The starting design is a nanobody modelled against a TIGR02391 family protein from Eubacteriales.

Target: MREDYYDAVFEAAKGLAERVRQITGLSSDGGELFQKAFAKGDPYLFFNSMQTDSEKSEFTGVKELLEAIFHLARNPAAHTPKINWRVEETKALDILTLISFAHKYLDECHRMPNK

Starting nanobody: QVQLQESGGGLVQAGGSLRLSCAASGSSLRLAAMGWYRQAPGKEREFVAGINYPGDTNYADSVKGRFTISRDNAKNTVYLQMNSLKPEDTAVYYCAVSKRGFFYPGAPPRGIVDYWGQGTQVTVSS

Backbone model:
């Protein structure tokens, strides 16, 4: 059912944010949360040394992945009742797979010392 | 509303095996995370194993390699195959469902789990 898939995507994205809050101790939400958790020069978490360009790019990429997932899951059409956002089963499952992938990075994350 | 029913617990000798089942009713859980926690007397409830959409599994370090979680979406049921059981595995095992989350090693029971089963006792004698 369409609404079941939308609800599943929405809940899973919120769970992803909740995990970032648990790792970091931050209380913010959405984009503010990810920007703060992955702040250049002053992050609240890490999963690599951020010493090489490749490691820095990967760190930024995970932040951007989280931000993108959150935007997709918030369904901009939800505030326009004339056209409901329709999350087809295939699209919803792909977004849930992206969320699962993001969790694999978080499995490697640790809270930054002194944060 | 989701209702969870565990079965398969019991008494077993060290080195033995048990298979736990948790049947869910009330709605489809195909996209939800399902898993197992356990609680020994005097200890806090701890994560044991989880299976997330699309089928990824996670285990506590203490059970990795010995326990296998699986699910049957058609039956809305999750299983925990427990091999090479040790006395330290003695606990009440609880089925857990999260609509919001993914179960991961060390996942706290509070704030992630939306529905709990009533628990099934597993006792491993030496």
């Amino acid at each position: 059912m369409r609404e079941d898939y939308y609800d599943a995507v929405f809940e899973a994205a919120k769970g992803l944010a909740e995990r970032v809050r648990q790792i970091t101790g931050l209380s913010s939400d959405g984009g503010e949360l990810f920007q703060k958790a992955f702040a250049k020069g002053d992050p609240y978490l890490f999963f690599n040394s951020m010493q090489t360009d490749s490691e820095k790019s990967e760190f930024t990429g995970v932040k951007e992945l989280l931000e993108a997932i959150f935007h997709l899951a918030r369904n901009p059409a939800a505030h326009t009742p004339k056209i409901n956002w329709r999350v087809e089963e295939t699209k919803a499952l792909d977004i849930l797979t992206l969320i699962s992938f993001a969790h694999k990075y978080l499995d490697e994350c640790h809270r930054m010392p002194n944060k | 509303q989701v209702q969870l029913q565990e079965s398969g617990g019991g008494l077993v000798q060290a080195g033995g095996s048990l298979r736990l089942s948790c049947a869910a009713s009330g709605s489809s859980l195909r996209l939800a995370a399902m898993g197992w926690y356990r609680q020994a007397p005097g200890k806090e409830r701890e994560f044991v194993a989880g299976i997330n959409y699309p089928g990824d599994t996670n285990y506590a370090d203490s059970v990795k390699g010995r326990f296998t979680i699986s699910r049957d979406n058609a039956k809305n049921t999750v299983y925990l195959q427990m091999n090479s059981l040790k006395p330290e595995d003695t606990a009440v095992y609880y089925c857990a469902v999260s609509k919001r989350g993914f179960f991961y090693p060390g996942a706290p029971p509070r704030g992630i789990v939306d529905y709990w089963g009533q628990g099934t006792q597993v006792t491993v004698s030496s």

Numbering is sequential along each chain, not by an antibody scheme. The nanobody sits against target helices. In CDR1, Arg30 hydrogen-bonds to target Tyr5 and forms a salt bridge with Glu89, while Leu31 rests on target Tyr5, Ala8 and Leu96. In CDR2, Tyr53 covers target Leu93 and Leu96, and Asp56 hydrogen-bonds to target Ser100. In CDR3, Arg100 meets target Glu11 and Gly15, Phe102 lies against target Ile99, Ser100 and His103, and Tyr104 reaches target Arg19 and Gln22.

All structures and binding changes here are computed, not measured. Each design mutates the current lead, initially this nanobody, and is compared with it.

Would dropping p.Gly101Leu from the panel mean missing a better predicted binder?

Prediction: No, binding declines sharply. Gly101 in CDR3 grazes target Gly15, and the leucine design cannot be placed confidently. There may be no room for a side chain so near the helix, or the loop may need glycine's flexibility.

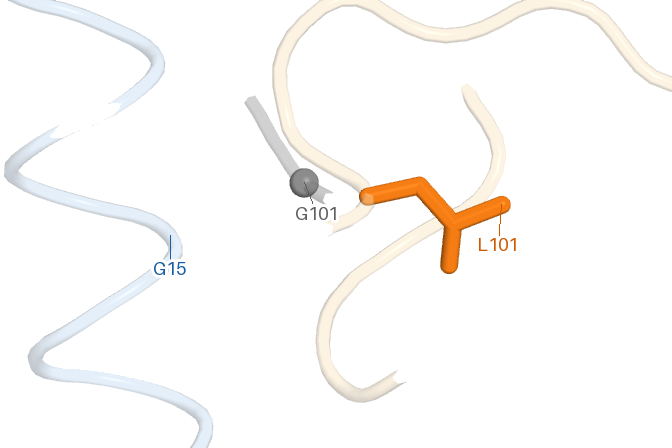
Binder p.Gly101Leu overlaid on the earlier pose near target Gly15, with the old side chain gray, the new orange and target residues blue. Dashes in these pictures mark polar contacts in a single prediction; the discussion ignores those that don't recur across predictions.

Is predicted binding lower or higher after p.Ile112Val?

Prediction: Essentially the same, so the lead stands. Ile112 in CDR3 only brushes target Gln22, and the shorter valine makes no steady contact. That marginal touch seems dispensable.

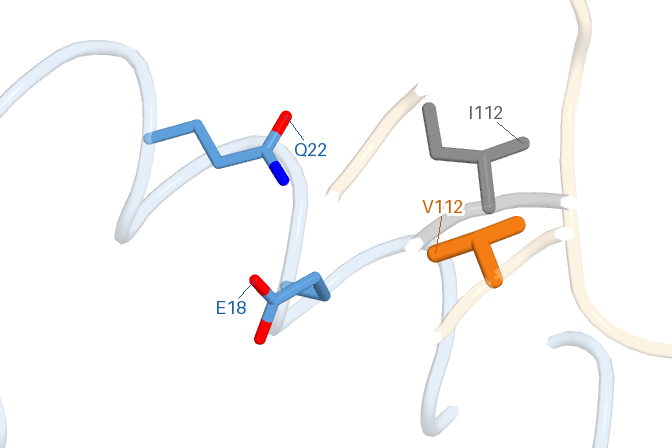
Binder p.Ile112Val near target Glu18 and Gln22.

Does p.Arg30Tyr/p.Leu31Ile/p.Phe102Tyr sacrifice predicted binding strength?

Prediction: Yes, and no reliable pose emerges. The mutations remove the charge that pairs with target Glu89, reshape the side chain on target Tyr5 and Ala8, and add a hydroxyl to the ring beside target Ile99. Their effects cannot be separated here.

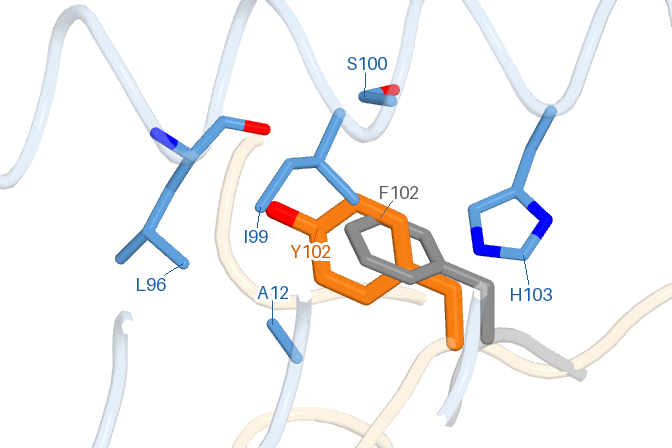
Binder p.Phe102Tyr overlaid on the earlier pose near target Ile99, Ser100 and His103.

Which direction does predicted binding move with p.Leu31Gly?

Prediction: Steeply downward, with the pose left uncertain. Glycine has no side chain to cover target Tyr5, Ala8 and Leu96, so this hydrophobic patch probably needs filling.

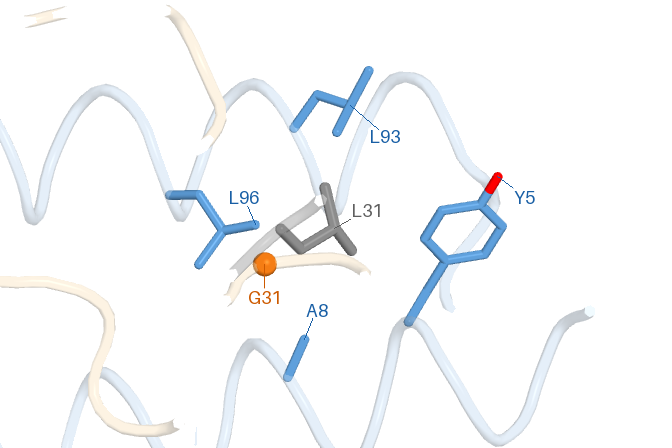
Binder p.Leu31Gly overlaid on the earlier pose near target Tyr5, Ala8 and Leu96.

Would skipping p.Arg100Ile/p.Phe102Gln/p.Tyr104Asp mean overlooking a better predicted binder?

Prediction: No, binding falls far, and the model finds no convincing placement. CDR3 loses its arginine beside target Glu11 and the rings against target Ile99 and Arg19. Lost packing is a plausible cause, though no single mutation can be blamed.

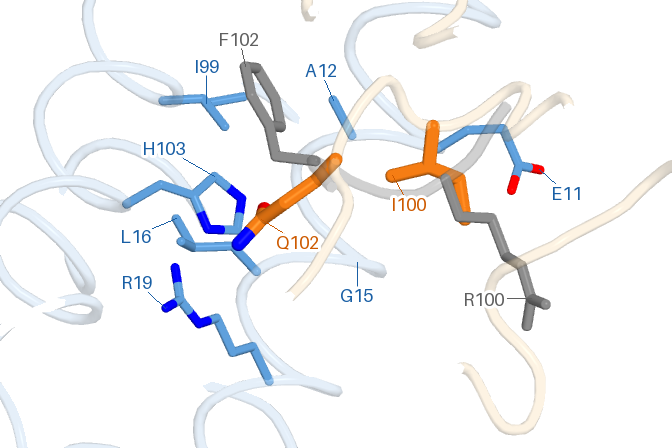
Binder p.Arg100Ile/p.Phe102Gln overlaid on the earlier pose near target Glu11, Ile99 and His103.

Is modelled binding lower or higher after p.Pro54Phe/p.Asp56Glu/p.Pro109Ala?

Prediction: Higher, and this becomes the current lead. Glu56 keeps the hydrogen bond to target Ser100 and, being longer than aspartate, reaches target Lys104 for a salt bridge. Phe54, like the proline, only skims the target, and position 109 makes no steady contact either way. Binder Phe102 gains target Ala12 and Leu96, while binder Arg100 shifts its packing from target Glu11 to Gly15. The salt bridge is an appealing explanation, but it is not tested alone.

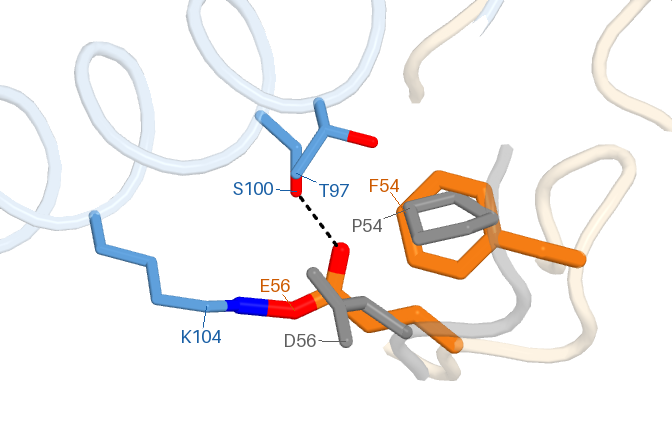
Binder p.Pro54Phe/p.Asp56Glu near target Thr97, Ser100 and Lys104.

Does p.Pro108Asn cost predicted binding strength?

Prediction: No, strength improves, and the mutation is carried forward. Pro108 in CDR3 presses against target Gln22, whereas asparagine only grazes it. The contacts do not explain the gain; removing proline may let the loop relax.

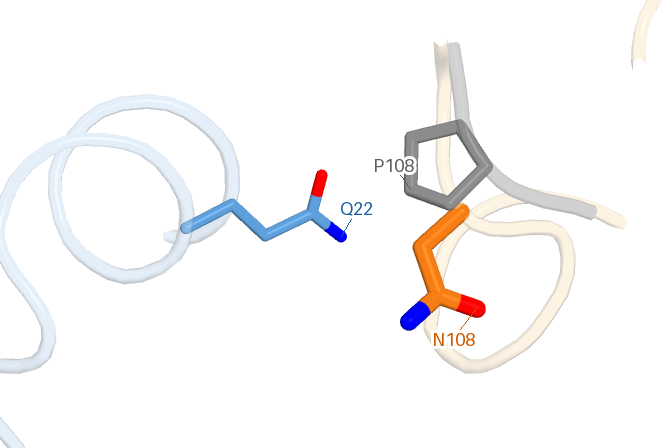
Binder p.Pro108Asn beside target Gln22.

Which way does predicted binding move with p.Phe102Tyr?

Prediction: Downward. Phenylalanine nestles among target Ala12, Leu96, Ile99, Ser100 and His103. Tyrosine keeps only His103 and hydrogen-bonds to target Asp107. Its hydroxyl probably draws the ring out of a largely nonpolar pocket, and the new bond does not appear to compensate.

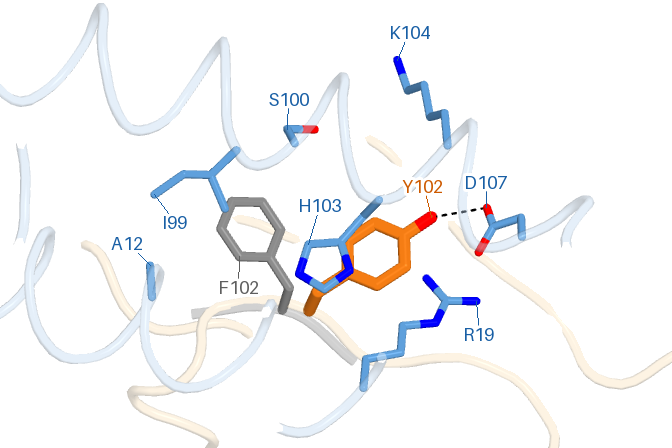
Binder p.Phe102Tyr near target Ile99, His103 and Asp107.

Would leaving out p.Tyr104Asn mean missing a better predicted binder?

Prediction: No, binding declines greatly. In the current lead, Tyr104 lies against target Arg19 and His103 and hydrogen-bonds to Gln22. Asparagine still touches Arg19 and bonds to it and to target Asp107, but loses His103 and Gln22. Binder Phe102 and Tyr53 also shed packing. Extra hydrogen bonds seem a poor substitute for a broad ring.

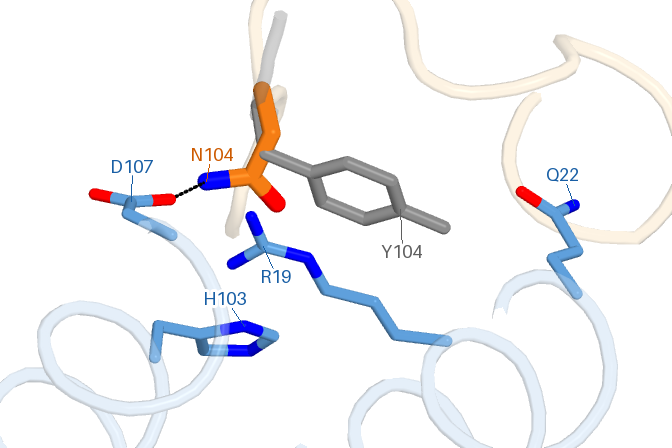
Binder p.Tyr104Asn near target Arg19, Gln22, His103 and Asp107.

Is predicted binding lower or higher after p.Tyr53Asn/p.Pro54Leu/p.Arg110Lys, where position 54 is now the lead's phenylalanine (so strictly p.Phe54Leu)?

Prediction: Lower. Asn53 gives up tyrosine's contact with target Leu93, while Leu54 retains the packing on target Leu96 and Thr97 that Phe54 makes in the current lead. Lys110 gains a backbone hydrogen bond to target Gln22, which arginine only brushed. Uncovering Leu93 may contribute, but the mutations come together.

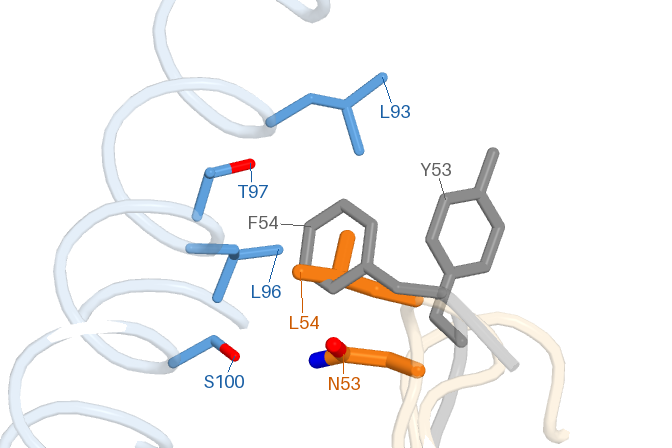
Binder p.Tyr53Asn/p.Phe54Leu near target Leu93, Leu96 and Thr97.

Does p.Phe102Pro sacrifice modelled binding strength?

Prediction: Yes, heavily. Of the target pocket that phenylalanine fills, proline touches only His103. CDR2 picks up contacts with target Leu96 and Ser100, apparently to little avail. Proline is probably too short for the pocket and may also distort CDR3.

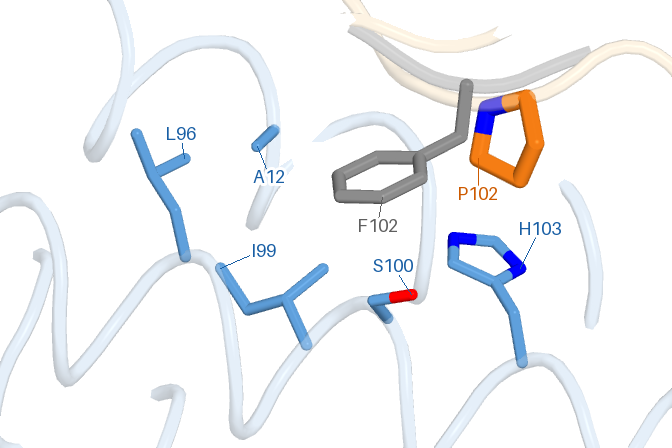
Binder p.Phe102Pro near target Ala12, Leu96, Ile99 and His103.

Which direction does predicted binding take with p.Ala107Gly?

Prediction: Downward. Binder Ala107 has no steady target contact, and glycine merely skims target Gln22. Binder Asn108 gains a backbone hydrogen bond to Gln22, and binder Phe102 loses target Leu96. These shifts offer no clear explanation; a floppier CDR3 is one possibility.

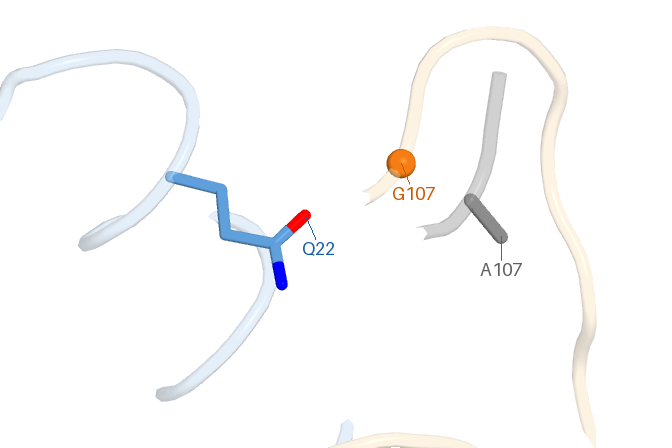
Binder p.Ala107Gly near target Gln22.

Would dropping p.Tyr104Ser mean passing over a better predicted binder?

Prediction: No, binding drops steeply. Serine hardly reaches target Arg19 and loses His103 and Gln22. Binder Phe102 slides from target Ala12, Leu96 and Ile99 toward Gly15 and Arg19. As with asparagine, a small side chain here seems to unsettle the nearby ring.

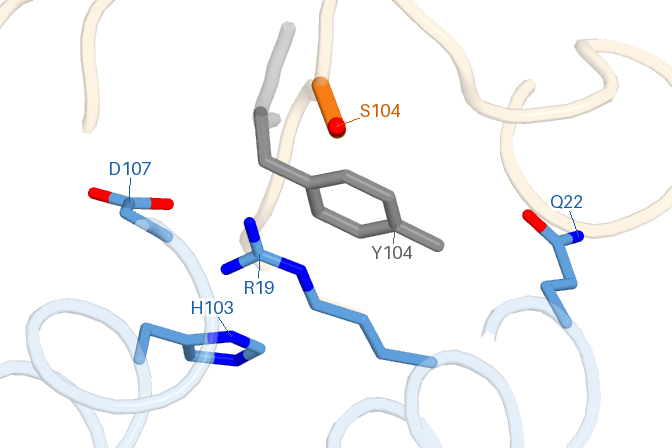
Binder p.Tyr104Ser near target Arg19, Gln22 and His103.

Is computed binding lower or higher after p.Arg30Trp?

Prediction: Much lower. Tryptophan rests on target Tyr5 and Ala8 but loses arginine's contact with Glu3, hydrogen bond to Tyr5 and salt bridge with Glu89. Binder Leu31, Tyr53 and Phe54 each lose packing too. This acidic corner appears to prefer a flexible positive side chain to a bulky ring.

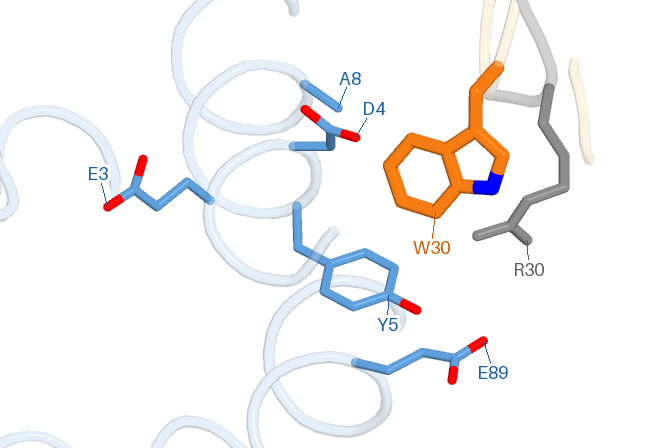
Binder p.Arg30Trp near target Glu3, Tyr5, Ala8 and Glu89.

Does p.Ser28Gly/p.Arg30Met/p.Phe102Gly give up predicted binding strength?

Prediction: Yes, a great deal. Position 28 makes no steady contact before or after. Met30 still touches target Tyr5 but cannot pair with Glu89, and Gly102 leaves the pocket at target Ile99 empty. Both losses echo the single mutations at those positions, though their shares are unknown.

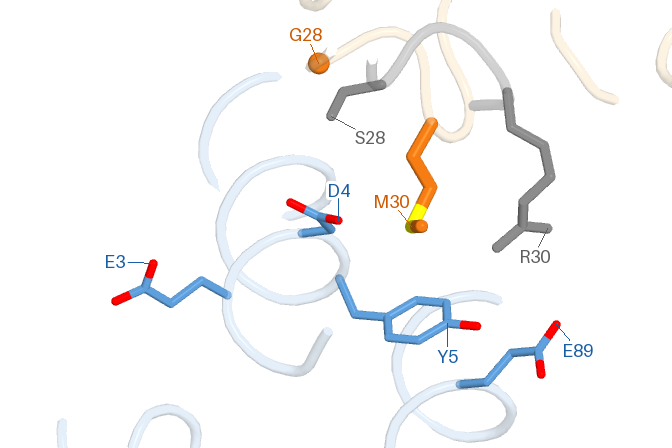
Binder p.Ser28Gly/p.Arg30Met near target Glu3, Tyr5 and Glu89.

Which way does modelled binding move with p.Tyr104Trp?

Prediction: Upward, making this the current lead. Tryptophan keeps the packing on target Arg19 and His103 without tyrosine's hydrogen bond to Gln22. Binder Asn108 gains a backbone bond to Gln22, and binder Phe102 loses target Leu96, but both shifts also occur in poorer designs. Alongside asparagine and serine, this suggests that a broad aromatic face matters more than the hydroxyl.

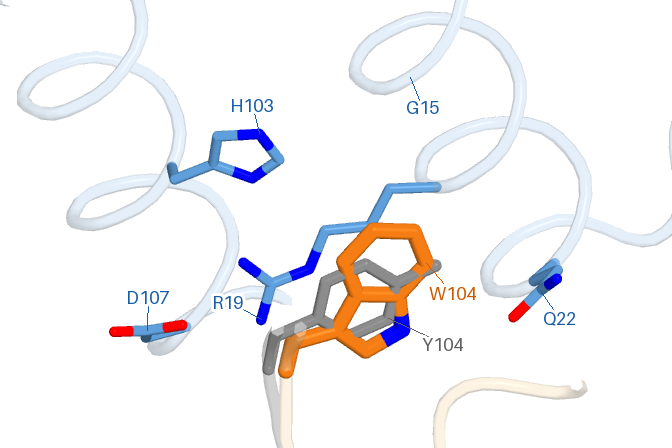
Binder p.Tyr104Trp near target Arg19, Gln22 and His103.

Would omitting p.Leu31Phe/p.Lys99Glu/p.Phe102Trp mean missing a better predicted binder?

Prediction: No, binding declines sharply, and no pose is trustworthy. Larger rings replace the side chains against target Ala8 and Ile99, and a negative charge replaces the lysine beside target Glu11. Crowding and repulsion are both plausible, but neither is isolated.

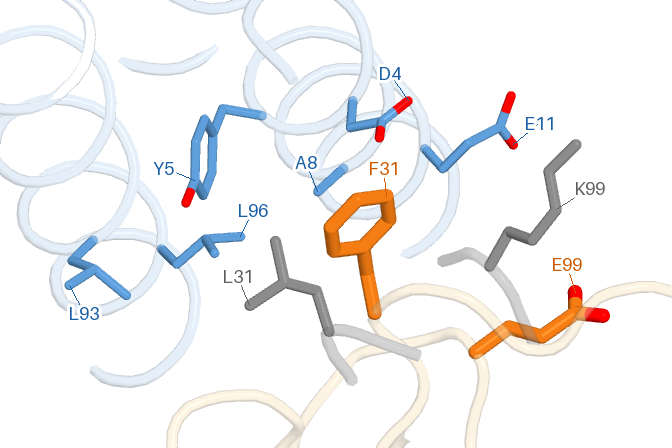
Binder p.Leu31Phe/p.Lys99Glu overlaid on the earlier pose near target Tyr5, Ala8 and Glu11.

The best design overall carries p.Pro54Phe/p.Asp56Glu/p.Tyr104Trp/p.Pro108Asn/p.Pro109Ala. It is predicted to bind far better than the start, with a confidently modelled interface.

Final nanobody: QVQLQESGGGLVQAGGSLRLSCAASGSSLRLAAMGWYRQAPGKEREFVAGINYFGETNYADSVKGRFTISRDNAKNTVYLQMNSLKPEDTAVYYCAVSKRGFFWPGANARGIVDYWGQGTQVTVSS

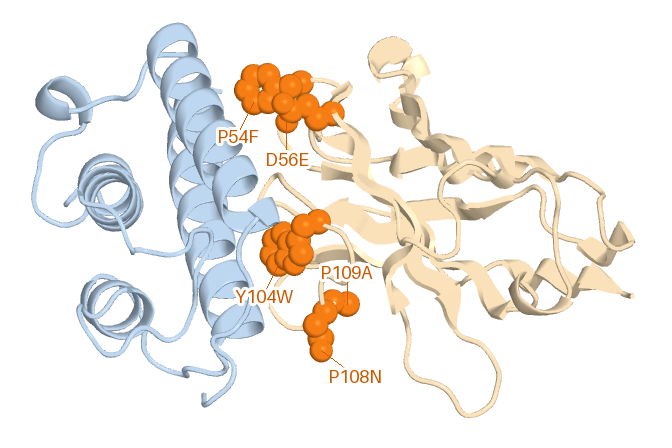
The final complex, with the target pale blue, the binder pale orange and the changed side chains as orange spheres.

The predictions favor a binder that covers the target's helices with fitted hydrophobic side chains, flanked by complementary charges. In CDR3, they favor phenylalanine at 102 against target Ala12, Ile99, Ser100 and His103, a large aromatic at 104 over target Arg19 and His103, and glycine at 101. Asparagine at 108 fares better than proline, and alanine at 107 better than glycine. In CDR1, they favor Arg30 for target Tyr5 and Glu89, and Leu31 for target Tyr5 and Ala8.

Support is less direct for binder Tyr53 and Phe54 over target Leu93, Leu96 and Thr97, Glu56 opposite target Lys104, and Lys99 and Arg100 beside target Glu11, since these change only in combinations. The predictions argue against bulk at binder position 101, stripping the side chain from 31, losing the positive charge at 30, and trading ring packing at 102 or 104 for hydrogen bonds.